Engineer: The starting design is a nanobody against the XisI protein from Nostocales, with residues numbered sequentially along each chain.

Target: MDKLEKYRQIIVSIVEKHAKYKPSHGRIEALSICDQESDNYLLMDTGWDKTGRVHAVVFHVRIIDSKIYIEWDGTERGITTHIGT

Starting design: QVQLQQSGGGLVQAGGSLRLSCAASGRTDSIYSIGWFRQAPGKEREFVGGIFIITRITTYADSVRGRFTISRDDAKATVYLQMNSLKPEDTAVYYCATGDPNSFGFGDEPNLIWGQGTQVTVSS

This is the structural model for those sequences.
Amino acid sequence: MDKLEKYRQIIVSIVEKHAKYKPSHGRIEALSICDQESDNYLLMDTGWDKTGRVHAVVFHVRIIDSKIYIEWDGTERGITTHIGT
Amino acid sequence: QVQLQQSGGGLVQAGGSLRLSCAASGRTDSIYSIGWFRQAPGKEREFVGGIFIITRITTYADSVRGRFTISRDDAKATVYLQMNSLKPEDTAVYYCATGDPNSFGFGDEPNLIWGQGTQVTVSS
Repeated sequence: MDKLEKYRQIIVSIVEKHAKYKPSHGRIEALSICDQESDNYLLMDTGWDKTGRVHAVVFHVRIIDSKIYIEWDGTERGITTHIGT
Repeated sequence: QVQLQQSGGGLVQAGGSLRLSCAASGRTDSIYSIGWFRQAPGKEREFVGGIFIITRITTYADSVRGRFTISRDDAKATVYLQMNSLKPEDTAVYYCATGDPNSFGFGDEPNLIWGQGTQVTVSS
């Protein structure tokens, strides 16, 4: 298995674990969006809470030219410990 | 606490098809992924393909891409490996395995939970 495919598996597993264990609070859902053709991997919160509409990227990871980029990381502890350590 | 029970192997002629099953029991709510691996006599175990449970993303080794398909039946907690256009070089013992809940990806972690294995033999 080549290194790029291993990176993809690691990134998808991060999305999978966060989607599975992210608390679902009332009317908020965690949506996983994984596109291997463009190498864009997102987890989003969408729905409604007491303050109104929730529509936010939880994190966004890309692979460009075999390098991993964290475009956004709104998680409390960060996702870099799962990717680079 | 998770057990994987395999079925569906056997003998088939080249060009034929088989479907392998991997049924999970026990604490199946802790499963993130199911991978398929194979080992031919005298060769190292190799990754065949896998599926992530929530995202349903599948990945395949180059040697089987386009011929093998992985699917899941949520109601039965069962993952299938559909093997089409089988070749003699596909002859091996096939294993399914879960990912370790503390690990990422397929097949690289020392604490994977494995099914018992099933023989697939493809005659020419």

How does it sit?

Analyst: Structures and outcomes here are computed, not measured, with each effect resting on a model's assessment of the interface. The binder lies mainly along the target helix that includes Glu5 through Lys20. CDR1 meets Lys20 and Tyr21, CDR2 surrounds Glu16 and reaches Cys34 on a strand, and CDR3 stretches from Lys6 to Lys17 and touches His82.

Engineer: I'll name mutations by their binder positions. What do F52Y, I57S and P101A do together?

Analyst: In CDR2, Phe52 rests on the target's Gln9, Val12, Ser13 and Glu16, and Ile57 on Val12 and Cys34. In CDR3, Pro101's backbone hydrogen-bonds to Lys17. The variant is predicted to weaken binding greatly, with no reliable placement. Adding hydroxyls around the nonpolar Val12 may be costly, though the mutations can't be separated.

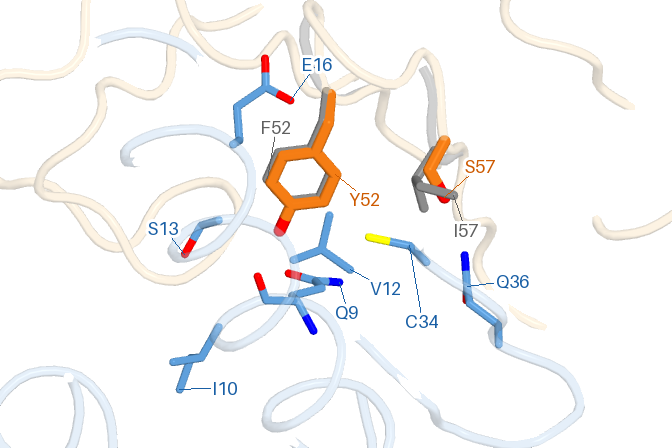
F52Y and I57S overlaid on the earlier pose near Gln9, Val12 and Cys34, with old side chains gray, new ones orange and target residues blue. The close-ups each come from a single predicted structure, whose polar contacts are dashed; the discussion ignores those that don't recur across predictions.

Engineer: What about S30G, T55V and P101K?

Analyst: Ser30 in CDR1 grazes the target's Lys20, Thr55 in CDR2 hydrogen-bonds to Glu16 through backbone and side chain, and Pro101 bonds to Lys17. This is a far poorer predicted binder, and its pose is uncertain. Valine lacks threonine's hydroxyl and the new lysine could repel Lys17, so either might contribute.

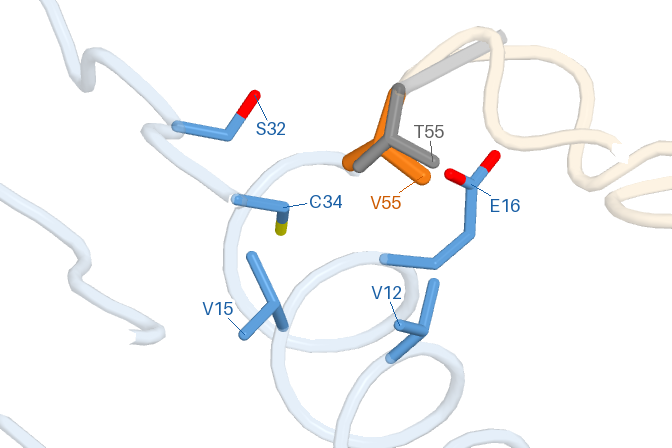
T55V overlaid on the earlier pose near Val15, Glu16 and Cys34.

Engineer: And I54V, I57V and P101T?

Analyst: Ile54 in CDR2 bonds to the target's Glu16 through its backbone and leans on Glu16, Ala19 and Lys20. Ile57 covers Val12 and Cys34, and Pro101 meets Lys17. The combination is predicted to strengthen binding and becomes the working design. Those contacts persist except with Ala19, and the binder's Phe104 leaves Ser13. Nothing there explains the gain.

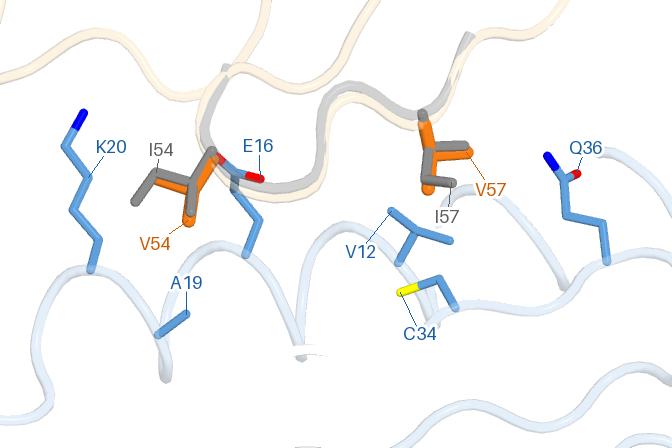
I54V and I57V beside Val12, Glu16, Lys20 and Cys34.

Engineer: How does Y32G fare?

Analyst: Tyr32 in CDR1 lies against the target's Glu16, Lys17, Lys20 and Tyr21, hydrogen-bonding to the last. The mutation is predicted to destabilize the complex. Glycine only brushes Glu16, and the backbone bonds from Ile31 to Lys20 and Thr101 to Lys17 disappear. A side chain here probably helps steady the neighboring loops.

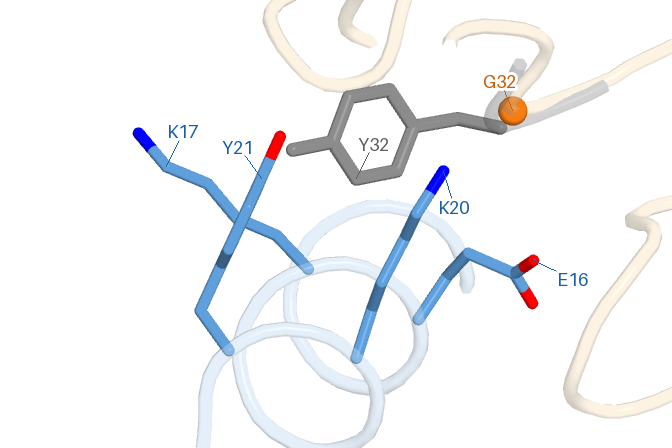
Y32G beside Glu16, Lys17, Lys20 and Tyr21.

Engineer: What happens with I53N?

Analyst: Ile53 in CDR2 engages the target's Glu16 through its backbone. The variant is a poorer predicted binder. Asparagine keeps that bond, while the binder's Phe104 loses touch with Ile14. The cause is unclear, though isoleucine may support the loop's shape.

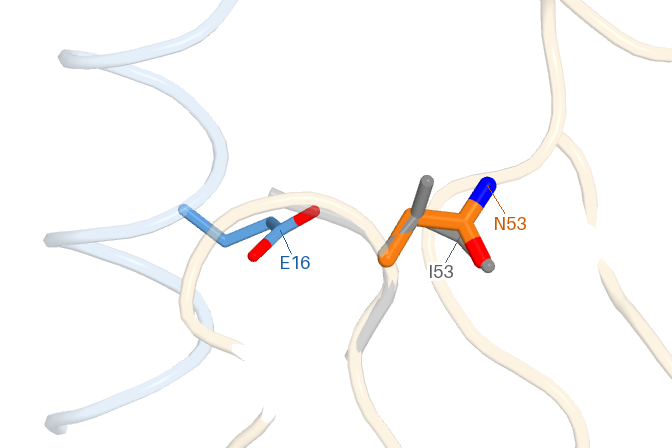
I53N beside Glu16.

Engineer: Take F52L, I53W and V54I together.

Analyst: Phe52 covers the target helix from Gln9 to Glu16, the backbones of Ile53 and Val54 bond to Glu16, and Val54 also touches Lys20. These mutations are predicted to destabilize the complex severely, leaving no dependable pose. The starting design accommodates Ile54, so losing the ring at 52 or adding bulk at 53 seems likelier to matter.

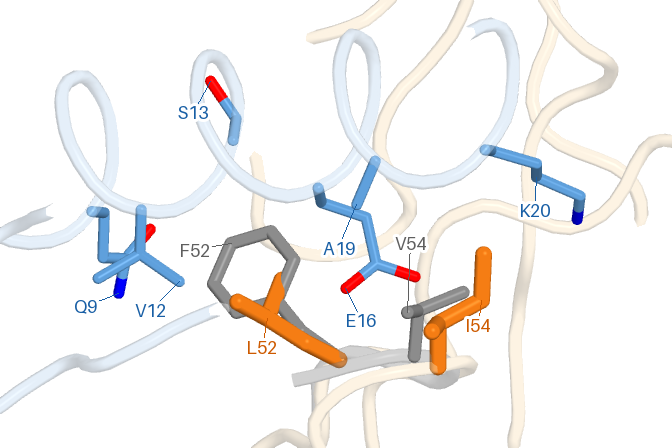
F52L and V54I overlaid on the earlier pose near Val12, Glu16 and Lys20.

Engineer: What do Y32R and T59S give?

Analyst: Tyr32 spans the target's Glu16, Lys17, Lys20 and Tyr21, while Thr59 in CDR2 bonds to Glu5 and touches Gln9. The pair is predicted to weaken binding. Arg32 retains Lys17 and Tyr21, and Ser59 bonds to Glu5 and Gln9, but CDR3 loses its Ile14 contact and backbone bonds to Gln9 and Lys17. A positive charge beside the target's lysines may be unfavorable, though T59S could contribute.

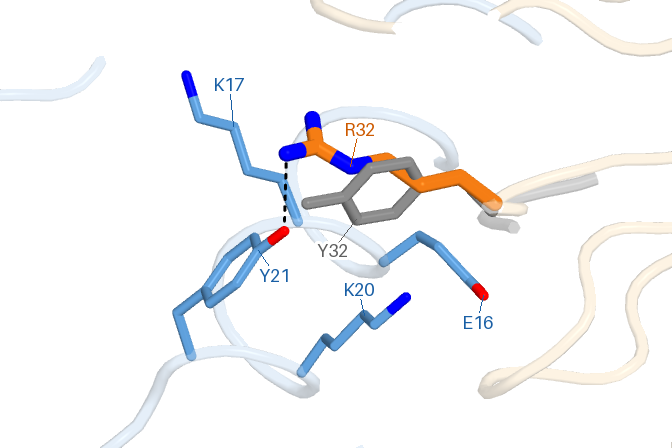
Y32R beside Lys17, Lys20 and Tyr21.

Engineer: And T55R alone?

Analyst: Thr55 hydrogen-bonds to the target's Glu16 and now also nestles against Cys34. Arginine makes a much poorer predicted binder, with no trustworthy pose. Although its charge complements Glu16, it is probably too long for a spot where a small hydroxyl-bearing residue fits.

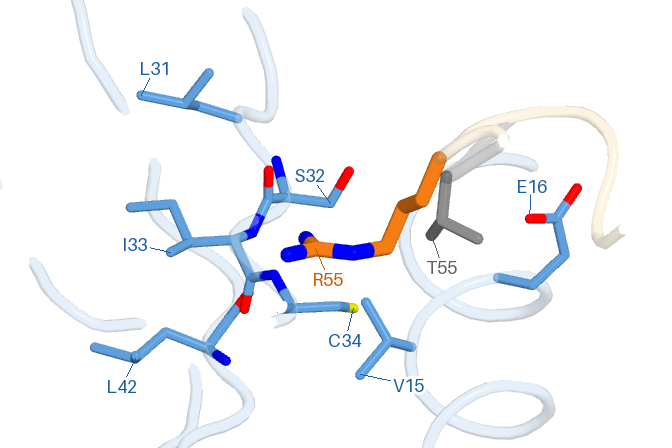
T55R overlaid on the earlier pose near Val15, Glu16 and Cys34.

Engineer: What about I31E, F52H and G105N?

Analyst: Ile31 in CDR1 makes a backbone bond to the target's Lys20, Phe52 lies over Val12 and its neighbors, and Gly105 in CDR3 skims Gln9 and Ser13. Together the mutations are predicted to weaken binding sharply, and the binder can't be placed reliably. Histidine's polarity or crowding at 105 could be responsible.

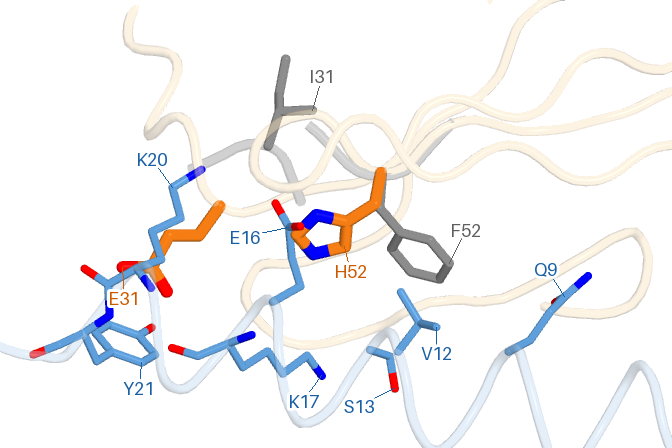
F52H and I31E overlaid on the earlier pose near Val12, Glu16 and Lys20.

Engineer: How do V54K and F106N turn out?

Analyst: Val54 sits against the target's Glu16 and Lys20. Phe106 in CDR3 rests on Gln9 and bonds to it through the backbone. The variant is predicted to destabilize the complex greatly, with its pose unresolved. Repulsion from Lys20 and loss of the aromatic cover on Gln9 are both plausible causes.

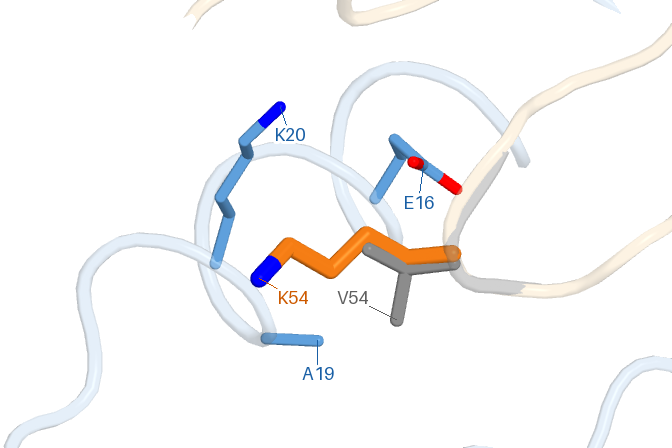
V54K overlaid on the earlier pose near Glu16, Ala19 and Lys20.

Engineer: What does Y32D do?

Analyst: It removes the ring lying against the target's Glu16, Lys17, Lys20 and Tyr21. The mutation is predicted to strengthen binding and joins the working design. Asp32 forms salt bridges with Lys17 and Lys20, which apparently outweigh losing Tyr21 and sitting near the negative Glu16. In CDR3, Phe104 regains Ser13 and Gly105's backbone bonds to it.

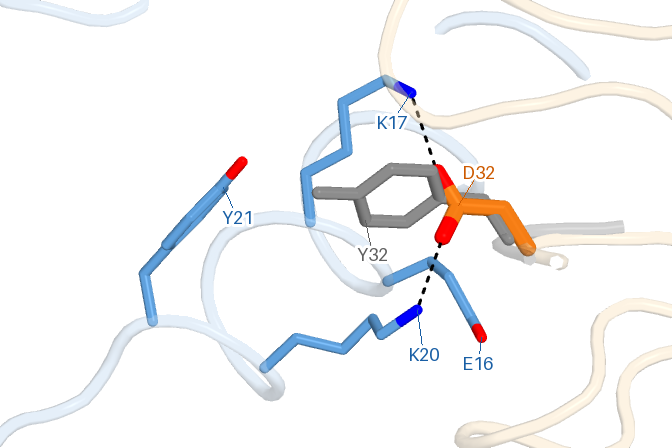
Y32D beside Glu16, Lys17 and Lys20.

Engineer: And F104W?

Analyst: Phe104 in CDR3 lies among the target's Ile10, Ser13, Ile14, Lys17 and His82. Predicted binding is essentially unchanged, so the working design keeps phenylalanine. Tryptophan holds those contacts except Ile10, suggesting that a larger ring fits but adds little.

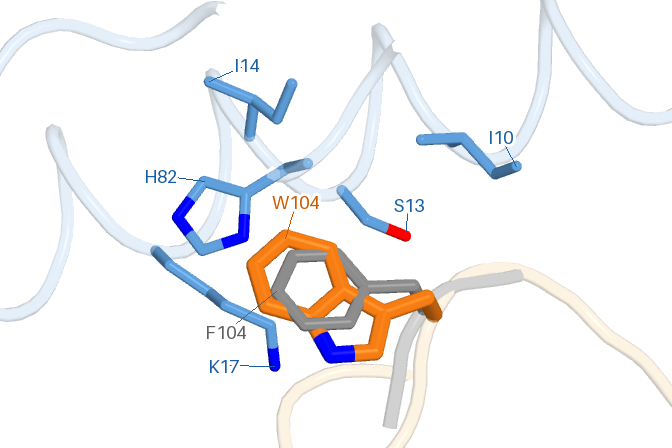
F104W beside Ile10, Ile14, Lys17 and His82.

Engineer: How about F104Y?

Analyst: This adds a hydroxyl to the same ring, between the target's Ile10, Ile14 and His82. The variant is a better predicted binder and becomes the working design. Tyrosine preserves phenylalanine's contacts and hydrogen-bonds to His82, which likely accounts for the gain.

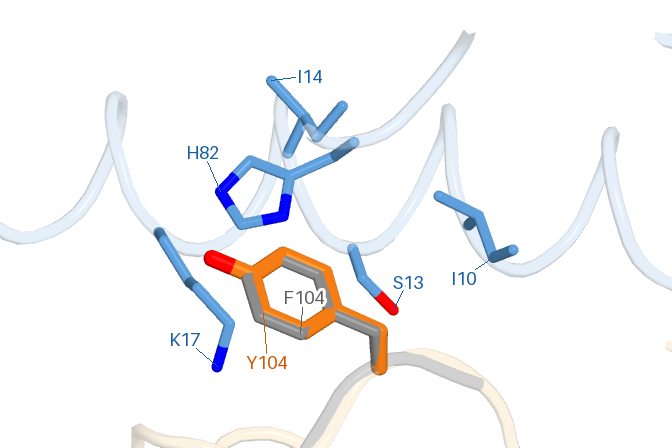
F104Y beside Ile10, Ile14, Lys17 and His82.

Engineer: What happens with Y104R?

Analyst: Tyr104 covers the target's Ile10, Ser13, Ile14 and Lys17 and bonds to His82. Arginine is predicted to weaken binding drastically, and no convincing pose emerges. A flexible positive side chain probably suits neither the isoleucines nor Lys17, whereas aromatic rings fit here.

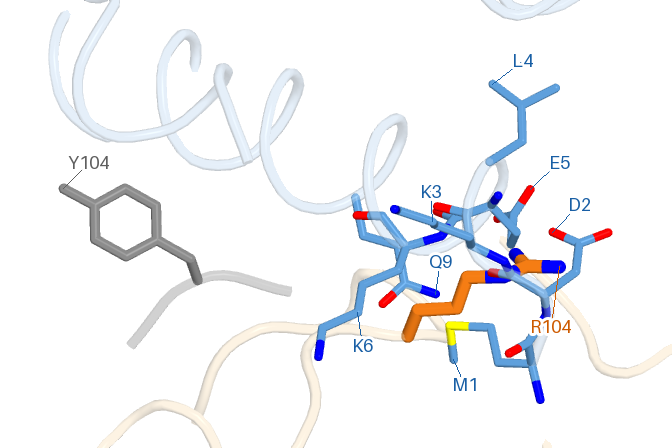
Y104R overlaid on the earlier pose, with Met1, Lys6 and Gln9 among the target residues drawn.

Engineer: What do D32L, I34V and T101P do?

Analyst: Asp32 pairs with the target's Lys17 and Lys20, Ile34 in CDR1 has no consistent target contact, and Thr101's backbone bonds to Lys17. The set is predicted to destabilize the complex. Leu32 touches Glu16, Lys17, Lys20 and Tyr21, and Pro101 keeps the backbone bond, but Ile31 loses its bond to Lys20. The missing salt bridges are a likely cause, though the other mutations may share it.

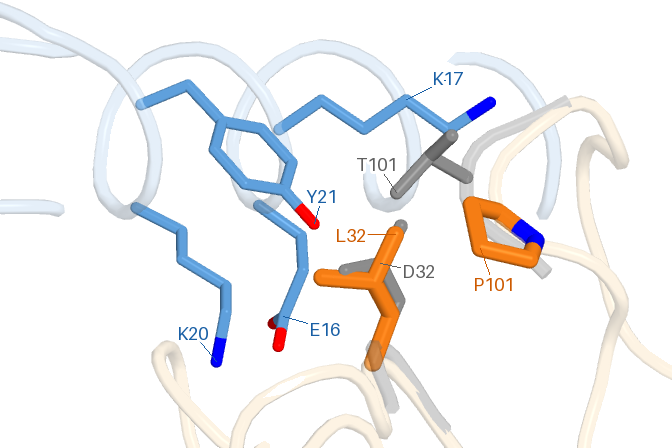
D32L and T101P beside Glu16, Lys17, Lys20 and Tyr21.

Engineer: And I53S with T58D?

Analyst: Both CDR2 residues make backbone bonds, Ile53 to the target's Glu16 and Thr58 to Gln36. This is a far poorer predicted binder, without a credible placement. As with I53N, a polar residue at 53 may unsettle the loop, but Asp58's share is unknown.

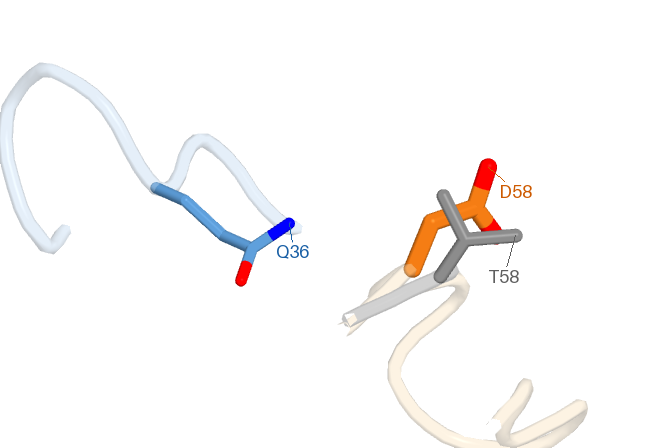
T58D overlaid on the earlier pose near Gln36.

Engineer: What about Y104W with G107A?

Analyst: Tyr104 occupies the target's patch around Ile14 and bonds to His82, while Gly107 in CDR3 makes no lasting contact. The pair is predicted to stabilize the complex and enters the working design. Trp104 gives up Ile10 and the hydrogen bond, Phe52 leaves Glu16, and Ala107 gains Met1 and Lys6. Since tryptophan only matches phenylalanine on its own, the added methyl at 107 may be what helps, but no variant isolates it.

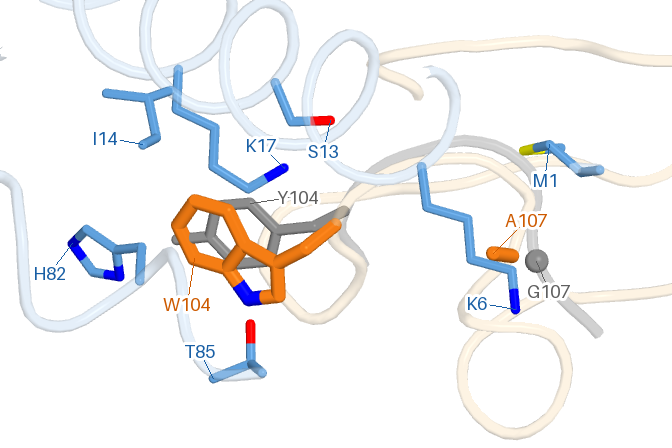
Y104W and G107A beside Met1, Lys6, Ile14 and His82.

Engineer: How do F52H, I53K and T101E fare?

Analyst: Phe52 rests on the target's Gln9, Val12 and Ser13, Ile53's backbone bonds to Glu16, and Thr101 now just grazes Lys17. The variant is predicted to weaken binding greatly and has no reliable pose. Making 52 and 53 polar may outweigh any attraction between Glu101 and Lys17, though the individual effects are unknown.

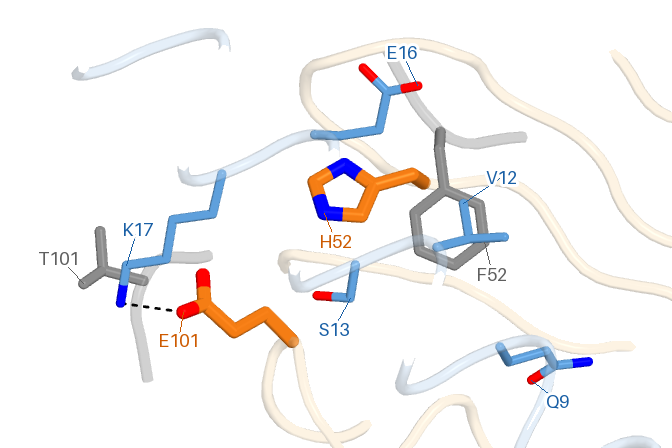
F52H and T101E overlaid on the earlier pose near Val12, Glu16 and Lys17.

Engineer: Which design is best overall?

Analyst: The one carrying Y32D, I54V, I57V, P101T, F104W and G107A. It is a far better predicted binder than the start, and its interface is modelled with confidence.

Final design: QVQLQQSGGGLVQAGGSLRLSCAASGRTDSIDSIGWFRQAPGKEREFVGGIFIVTRVTTYADSVRGRFTISRDDAKATVYLQMNSLKPEDTAVYYCATGDTNSWGFADEPNLIWGQGTQVTVSS

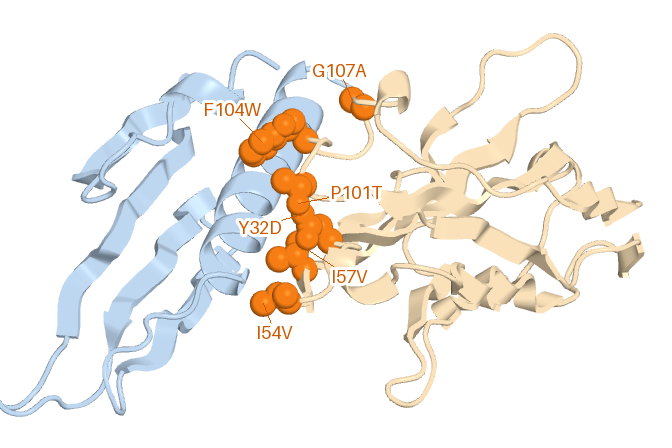
The whole final complex, with the target pale blue, the binder pale orange and side chains that differ from the start as orange spheres.

Engineer: What does this target want from a binder?

Analyst: The predictions favor aspartate at binder position 32, facing the target's Lys17 and Lys20, and an aromatic ring at 104, against Ile14 and His82. Tyrosine does best there among single mutations, and tryptophan does well alongside Ala107, which reaches Met1 and Lys6.

They also favor keeping CDR2's hold on Glu16 through the backbone of 53 to 55, with isoleucine at 53 and a small threonine at 55. Compact nonpolar residues suit 54 and 57. Phe52 over Val12 and Phe106 on Gln9 look worth keeping, although they change only alongside other mutations.

The clearest things to avoid are arginine at 55 or 104, glycine at 32 and asparagine at 53. Positive charges near the target's lysines also look unfavorable, on less direct evidence.